# Interface edits in a nanobody designed against a Bacillales DNA-binding protein

The target is a DNA-binding protein from Bacillales, or possibly one domain of it: MANRTPLPQHLSQPAKRAFAQKEINSLEIVAHYTEKELLALHGVGPKTIRQLKEEMEKQQLSFKLDE

The starting binder is a nanobody (VHH): QVQLVESGGGSVQAGGSLRLSCVASGDTFLIYSMGWFRQAPGKEREGVAALITGSGSTYYADSVKGRFTVSLDNAKNTVYLQMNSLKPEDTALYYCAALTIGILNPLAASLYSYWGQGTQVTVSA

Folding the sequences together gives this model.
Amino acid sequence: MANRTPLPQHLSQPAKRAFAQKEINSLEIVAHYTEKELLALHGVGPKTIRQLKEEMEKQQLSFKLDE
Amino acid sequence: QVQLVESGGGSVQAGGSLRLSCVASGDTFLIYSMGWFRQAPGKEREGVAALITGSGSTYYADSVKGRFTVSLDNAKNTVYLQMNSLKPEDTALYYCAALTIGILNPLAASLYSYWGQGTQVTVSA
Repeated sequence: MANRTPLPQHLSQPAKRAFAQKEINSLEIVAHYTEKELLALHGVGPKTIRQLKEEMEKQQLSFKLDE
Repeated sequence: QVQLVESGGGSVQAGGSLRLSCVASGDTFLIYSMGWFRQAPGKEREGVAALITGSGSTYYADSVKGRFTVSLDNAKNTVYLQMNSLKPEDTALYYCAALTIGILNPLAASLYSYWGQGTQVTVSA
């Protein structure tokens, strides 16, 4: 039984589109990626990364380490 | 899907050593972290040792630091737990677990997705 934590509501529209296109719809799915991989998506910038990190830490999740 | 099989458990006198092995199979390229967890009767499962497979970073519970060593043989998809200076309080069922996502604390059992069936370690006084 897997719980899914929704993405932060206040993400920019470009970030929401990028995540939707890659079927990234929960923090648990975000935790499959490094920061570098997400930053490479068009529309995903440092603010989006900070927003995700803040919410992920509440769930004991983290981005994977780069490299 | 990842499958994990532990081995190497047994009985030993206090002060002795054991080496546990955990062989991973299936979609092993998905594994981000592997860890050892233990549960004694009537107690909660606790993290013992873990490593991040890519970086080789290791994590240990305070109760085992300096006595236990976790290591990885990538060629064999096998993680080991070398347990030295064993104490009766180390007696438990030891589980190997694997995780495919990033987490803040690799010793936190609640987020691990794949588990072995466990191997018993018994340490007599």

Numbering runs sequentially along each chain, without an antibody scheme. All structures and outcomes are computed: each verdict comes from a predicted interface rather than a measurement.

The site combines the target's helical Ala31 and His32 with its C-terminal loop, from Gln60 onward. The nanobody's CDR3 holds it largely through backbone hydrogen bonds: Thr100 to target Lys64, Gly102 to target Ala31 and Ser62, and Leu104 to target Gln60. Alongside these, Ile101 rests against target Ala31 and His32, Leu104 against target Glu57 and Gln60, and Leu111 against target Gln60. In CDR1, Tyr32 lies against target Lys64 and hydrogen-bonds to the backbone of target Leu65.

Each variant is made from, and compared with, the working design, meaning the best so far. Residues belong to the binder unless marked as the target's.

## Thr100→Ser + Leu104→Asn

With serine at 100 and asparagine at 104, predicted affinity decreases sharply. No reliable pose emerges. Serine could in principle keep the backbone bond to target Lys64 but lacks threonine's branching, while asparagine puts a polar amide where leucine met target Glu57 and Gln60. Either edit might unsettle CDR3.

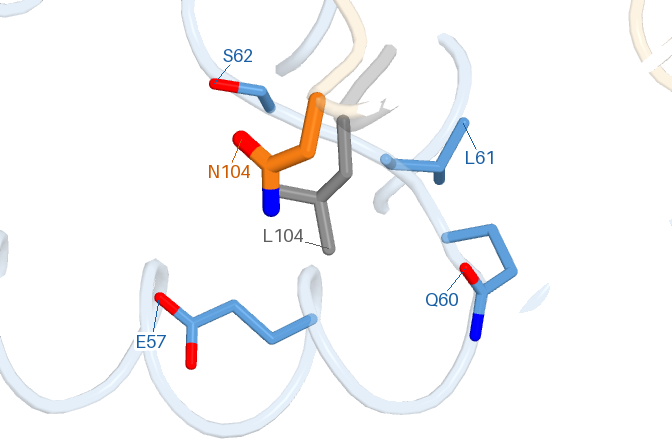
Leu104→Asn is laid onto the earlier pose, with the old side chain gray, the new one orange, and target Glu57, Gln60, Leu61 and Ser62 blue. Each close-up shows one of several predicted models, with close polar atoms joined by dashes; the text counts only contacts that most of the models share.

## Leu30→Ile + Ile101→Val + Gly102→Tyr

Combining this CDR1 edit with the two in CDR3 gives a far poorer predicted binder, which cannot be placed with confidence. Leu30 had no stable contact, and valine shortens the side chain that covered target Ala31 and His32. Tyrosine is a plausible culprit, since its ring may crowd the close backbone approach of Gly102, but it is not tested alone.

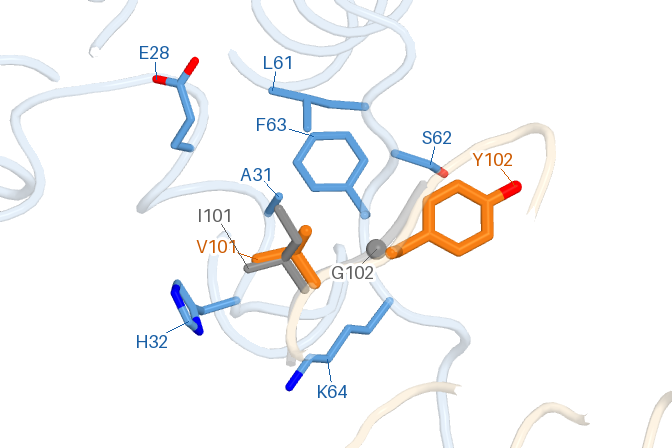
Gly102→Tyr and Ile101→Val are superimposed on the earlier pose near target Ala31, His32 and Ser62.

## Tyr32→Leu + Thr100→Ile

The variant with aliphatic residues at 32 and 100 ranks far lower. Both original residues engaged target Lys64, and no dependable pose remains. Leucine lacks tyrosine's flat ring and cannot reproduce its hydrogen bond to target Leu65, while isoleucine replaces a small hydroxyl with nonpolar bulk. Both could contribute.

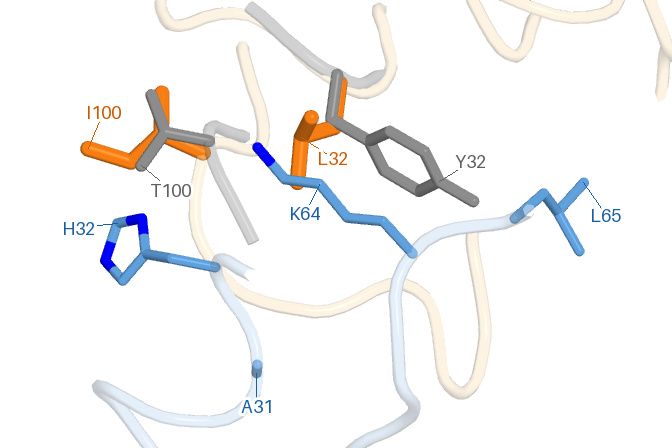
Tyr32→Leu and Thr100→Ile are overlaid on the earlier pose beside target Ala31, His32, Lys64 and Leu65.

## Tyr32→Asp + Gly54→Leu

Aspartate in CDR1 together with leucine in CDR2 is computed to be strongly unfavorable. A carboxylate might be expected to pair with target Lys64, yet no convincing complex forms. Gly54 had no regular contact to lose, so removal of the ring from that lysine is a reasonable, though unisolated, explanation.

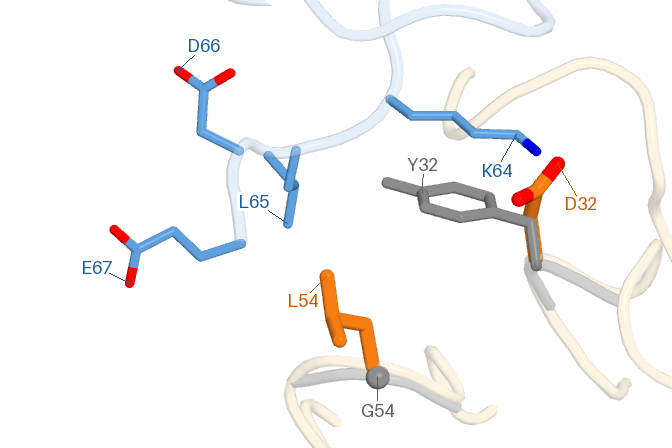
Tyr32→Asp and Gly54→Leu are mapped onto the earlier pose along target Lys64 to Glu67.

## Tyr32→Asp + Ile101→Trp + Leu104→His

This triple edit underperforms badly in silico, leaving the binding mode uncertain. It replaces side chains that lay against target Lys64, the target helix at Ala31 and His32, and target Glu57 and Gln60. Tryptophan may be too large for its place, but that effect cannot be separated from the added polarity at 32 and 104.

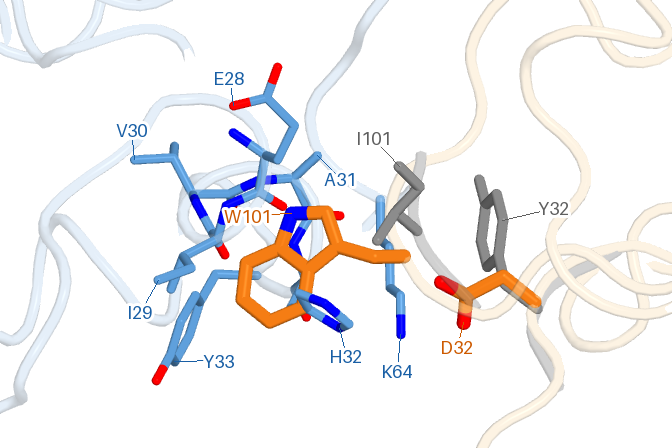
Ile101→Trp and Tyr32→Asp are laid onto the earlier pose near target Glu28 to Tyr33 and Lys64.

## Leu104→Thr

Threonine alone at 104 causes a large decrease in predicted affinity. The pose becomes unreliable. In this sequence context, the shorter, β-branched residue may fail to replace leucine's contact with target Glu57 and Gln60, or may alter the shape of CDR3.

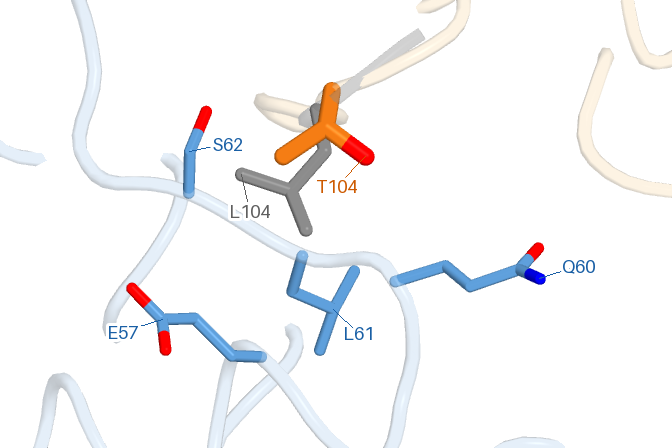
Leu104→Thr is shown with target Glu57, Gln60, Leu61 and Ser62.

## Ala108→Leu

Enlarging CDR3 residue 108 to leucine leaves the ranking essentially unchanged. Alanine made no lasting contact, whereas leucine reaches target Gln60, and the Ile103 backbone gains a hydrogen bond to target Ser62. The added contacts bring no evident benefit, and the edit is not kept.

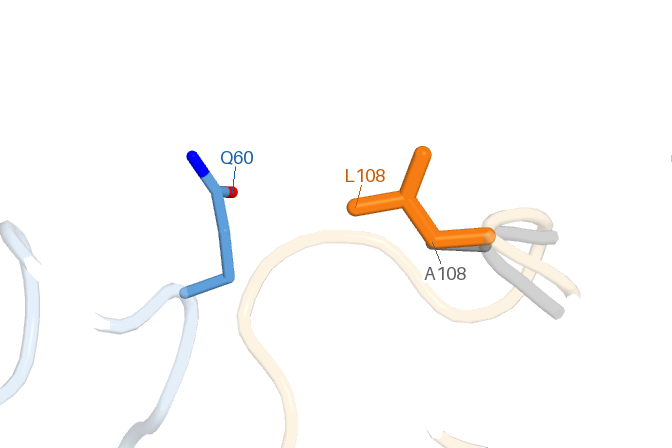
Ala108→Leu appears beside target Gln60.

## Gly102→Ile + Leu104→Val + Leu111→Lys

Together, these CDR3 edits rank far below the working design. The complex is no longer well defined. Isoleucine may obstruct the backbone bonds that glycine made with target Ala31 and Ser62, while valine shortens one leucine touching target Gln60 and lysine replaces the other with a charge.

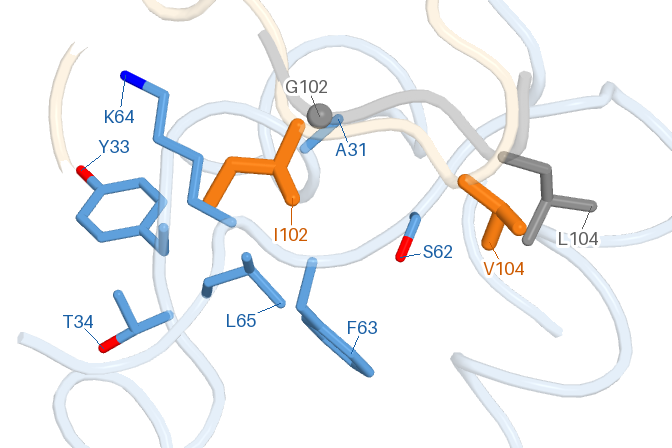
Gly102→Ile and Leu104→Val are superimposed on the earlier pose near target Ala31 and Ser62 to Leu65.

## Ser55→Asn

Predicted affinity increases when CDR2 residue 55 becomes asparagine. Serine only grazed target Leu65, and the longer amide brushes target Glu67 as well. Such faint contacts do not fully explain the gain. Asn55 enters the working design.

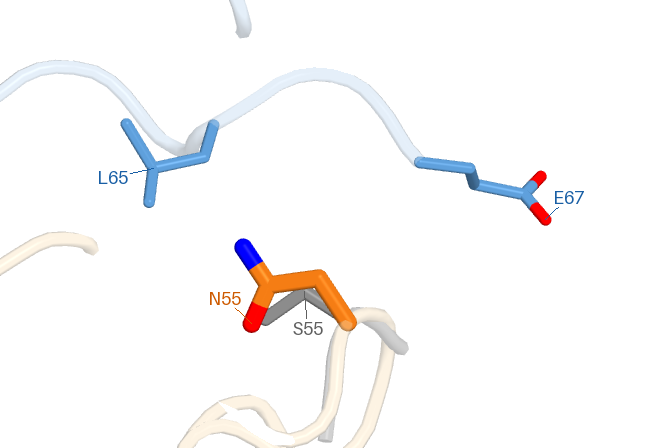
Ser55→Asn is shown with target Leu65 and Glu67.

## Leu30→Ser + Ser33→Ala + Leu104→Thr

Two CDR1 edits combined with threonine at 104 give a better predicted binder, and all three are carried forward. Ser30 lightly touches target Lys64, where leucine had no stable contact, and residue 33 still has no consistent partner. Thr104 gives up target Glu57 but retains both packing and the backbone bond with target Gln60. The Ile103 backbone also bonds to target Ser62, although that bond accompanied no gain with Ala108→Leu.

Leu104→Thr was strongly unfavorable in the starting design, so its effect appears to depend on context, here Ser30, Ala33 and the inherited Asn55. No single edit can take the credit.

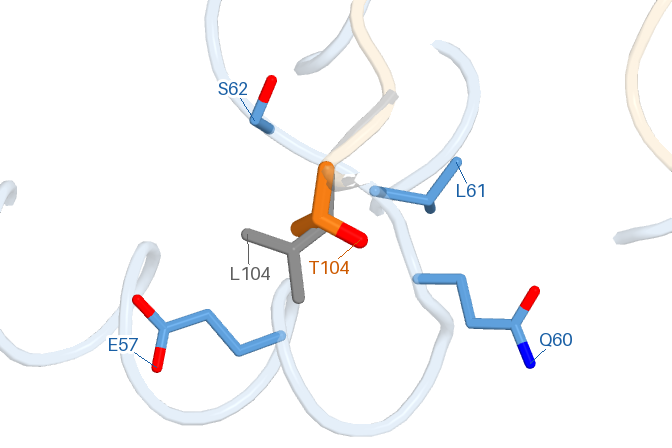
Leu104→Thr is drawn among target Glu57, Gln60, Leu61 and Ser62.

## Gly54→Leu + Ala108→Leu + Ala109→Pro

With two leucines and a proline introduced, the variant ranks much lower. It has no trustworthy pose, although Gly54 only skimmed target Glu67 and neither alanine held the target. Since Ala108→Leu was neutral earlier, suspicion falls more on the other edits. Proline, which restricts the backbone and removes an amide hydrogen, could distort CDR3.

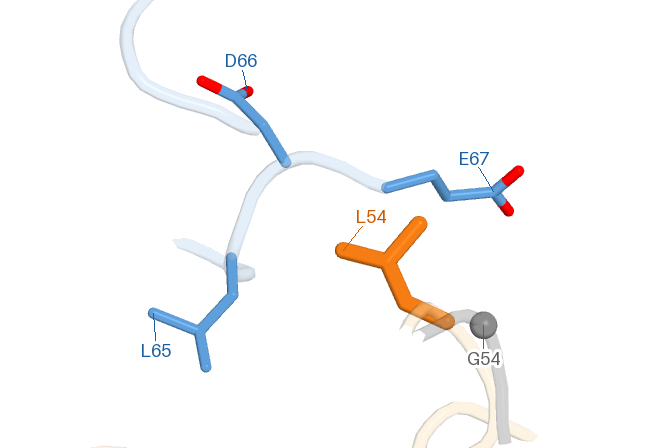
Gly54→Leu is overlaid on the earlier pose beside target Leu65, Asp66 and Glu67.

## Gly54→Leu + Leu99→Val

Leucine at 54 paired with valine at 99 outperforms the working design in silico, and both are adopted. Leu54 now lies against target Leu65 and Glu67, supplying nonpolar surface that glycine lacked. Asn55 settles against target Leu65, the Ser30 backbone bonds to target Lys64, and the Thr104 hydroxyl bonds to the backbone of target Gln60. Tyr32 loses its hydrogen bond to target Leu65.

The new CDR2 packing is the most visible explanation, but Val99 in CDR3, which like its predecessor has no steady contact, could help indirectly. The earlier losses involving Leu54 probably reflect its companion edits or background.

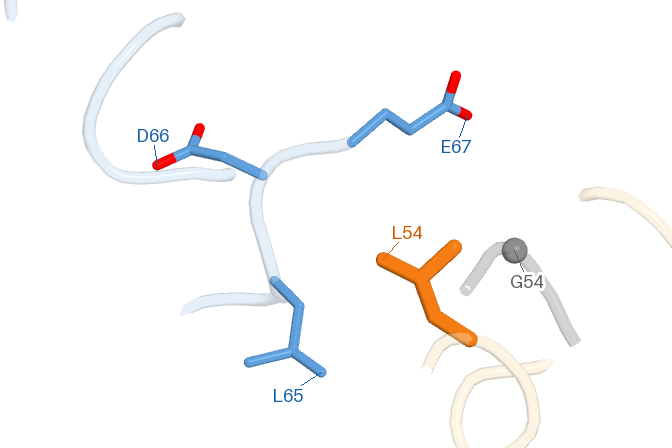
Gly54→Leu is shown with target Leu65, Asp66 and Glu67.

## Leu111→Phe

Phenylalanine at CDR3 position 111 is computed to be about neutral. The ring preserves the contact with target Gln60 and extends to target Leu61. The position seems to accommodate a larger hydrophobic group without rewarding it, and Leu111 stays.

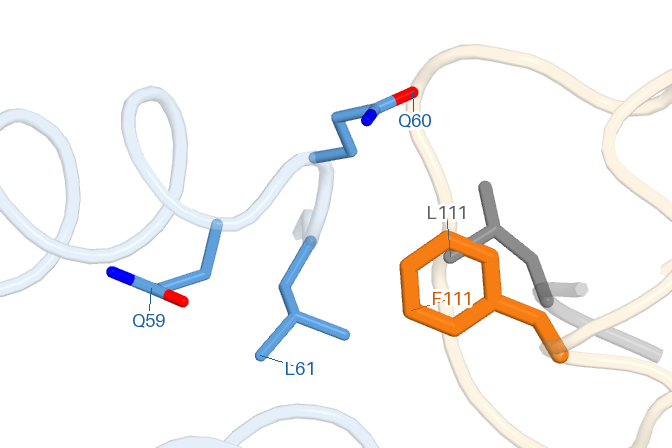
Leu111→Phe appears beside target Gln59, Gln60 and Leu61.

## Thr104→Lys

Lysine at 104 decreases predicted affinity steeply. It reaches target Glu57 and keeps both packing and the backbone bond with target Gln60, but the additional bond from threonine's hydroxyl disappears. Proximity to an acidic residue apparently does not repay that loss, or the cost of confining a long, charged side chain.

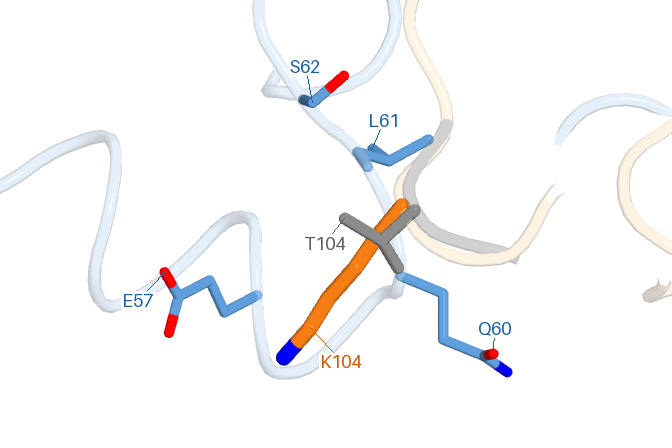
Thr104→Lys is shown with target Glu57, Gln60, Leu61 and Ser62.

## Asn55→Tyr

The variant with tyrosine at 55 is a poorer predicted binder. Tyrosine still meets target Leu65 and adds a hydrogen bond to the backbone of target Asp66, while Ile101 gains contact with target Met1. These contacts do not account for the decline. Asn55 is retained.

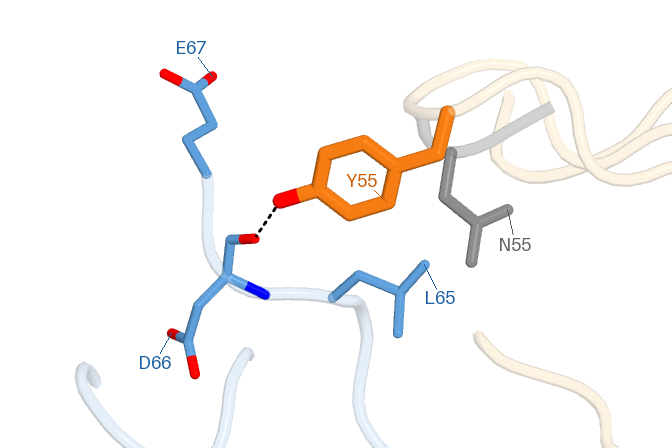
Asn55→Tyr is drawn next to target Leu65, Asp66 and Glu67.

## Ser30→Ile + Leu54→Gly + Thr104→Lys

These edits, one in each CDR, underperform severely in silico, and no credible pose is found. Glycine removes the side chain covering target Leu65 and Glu67, and isoleucine adds bulk where the Ser30 backbone bonded to target Lys64. Lys104 was already very costly alone and may suffice to explain the result.

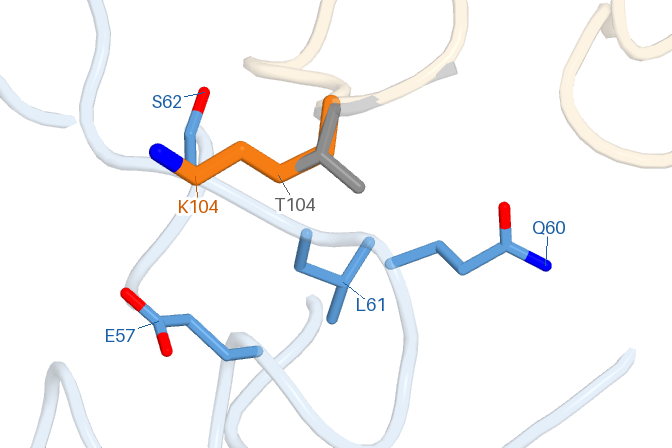
Thr104→Lys is seen near target Glu57, Gln60, Leu61 and Ser62.

## Gly102→Leu + Thr104→Leu + Leu111→Tyr

Enlarging these three CDR3 residues is computed to be highly unfavorable. The nanobody's placement becomes uncertain. Leucine at 104 was workable at the start but forfeits the hydroxyl bond to target Gln60, and a similar ring was tolerated at 111. Crowding at 102, beside target Ala31 and Ser62, is therefore a likely contributor.

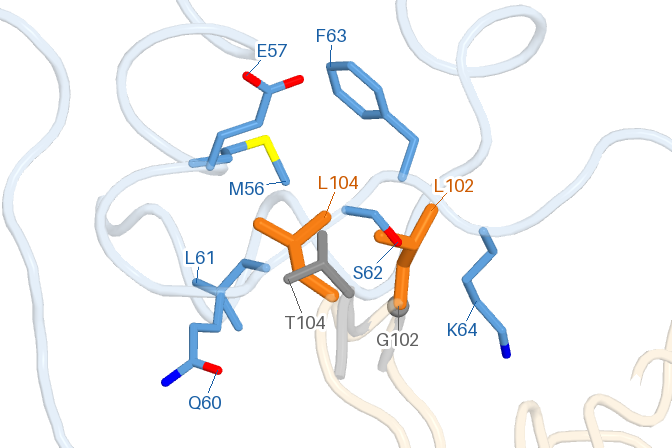
Gly102→Leu and Thr104→Leu are laid onto the earlier pose near target Glu57 and Gln60 to Lys64.

## Tyr32→Val

Valine alone at 32 ranks far lower. It still touches target Lys64, but the pose shifts: Ser30 and Thr100 lose their backbone bonds to that lysine, and Asn55 leaves target Leu65. Tyrosine's own hydrogen bond was already absent, which suggests that its ring matters by positioning the lysine for neighboring contacts.

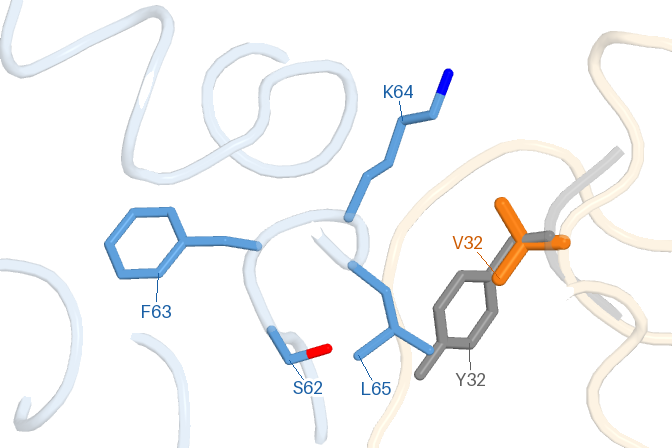
Tyr32→Val is shown with target Ser62, Phe63, Lys64 and Leu65.

## The resulting design and the target's preferences

The best design carries Leu30→Ser + Ser33→Ala + Gly54→Leu + Ser55→Asn + Leu99→Val + Leu104→Thr. It ranks far above the start, and its interface is predicted with moderate confidence.

Its sequence is: QVQLVESGGGSVQAGGSLRLSCVASGDTFSIYAMGWFRQAPGKEREGVAALITLNGSTYYADSVKGRFTVSLDNAKNTVYLQMNSLKPEDTALYYCAAVTIGITNPLAASLYSYWGQGTQVTVSA

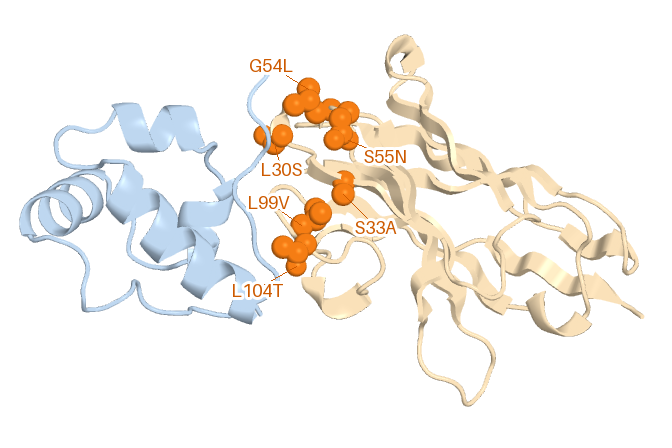
The final complex shows the target in pale blue and the binder in pale orange, with side chains that differ from the start as orange spheres.

The predictions favor a CDR3 whose backbone, from Thr100 to Thr104, hydrogen-bonds to target Ala31, Gln60, Ser62 and Lys64, with aliphatic Ile101 against the helix. They support keeping glycine at 102, although its replacements all came with other edits. At 104 they favor threonine in the final context, where its hydroxyl reaches the target backbone, but leucine in the starting one. Position 111 accepts either leucine or phenylalanine.

Outside CDR3, they favor aromatic Tyr32 against target Lys64, with small Ser30 nearby, and nonpolar Leu54 with the modest amide of Asn55 along the target's tail. The support for Ser30 and Leu54 comes only from combined edits. The predictions disfavor smaller, nonaromatic residues at 32, tyrosine at 55, lysine at 104, and probably bulk at 102 or proline at 109. Preserving the backbone pairing and the contacts around target Lys64 appears to matter more than simply touching more of the target.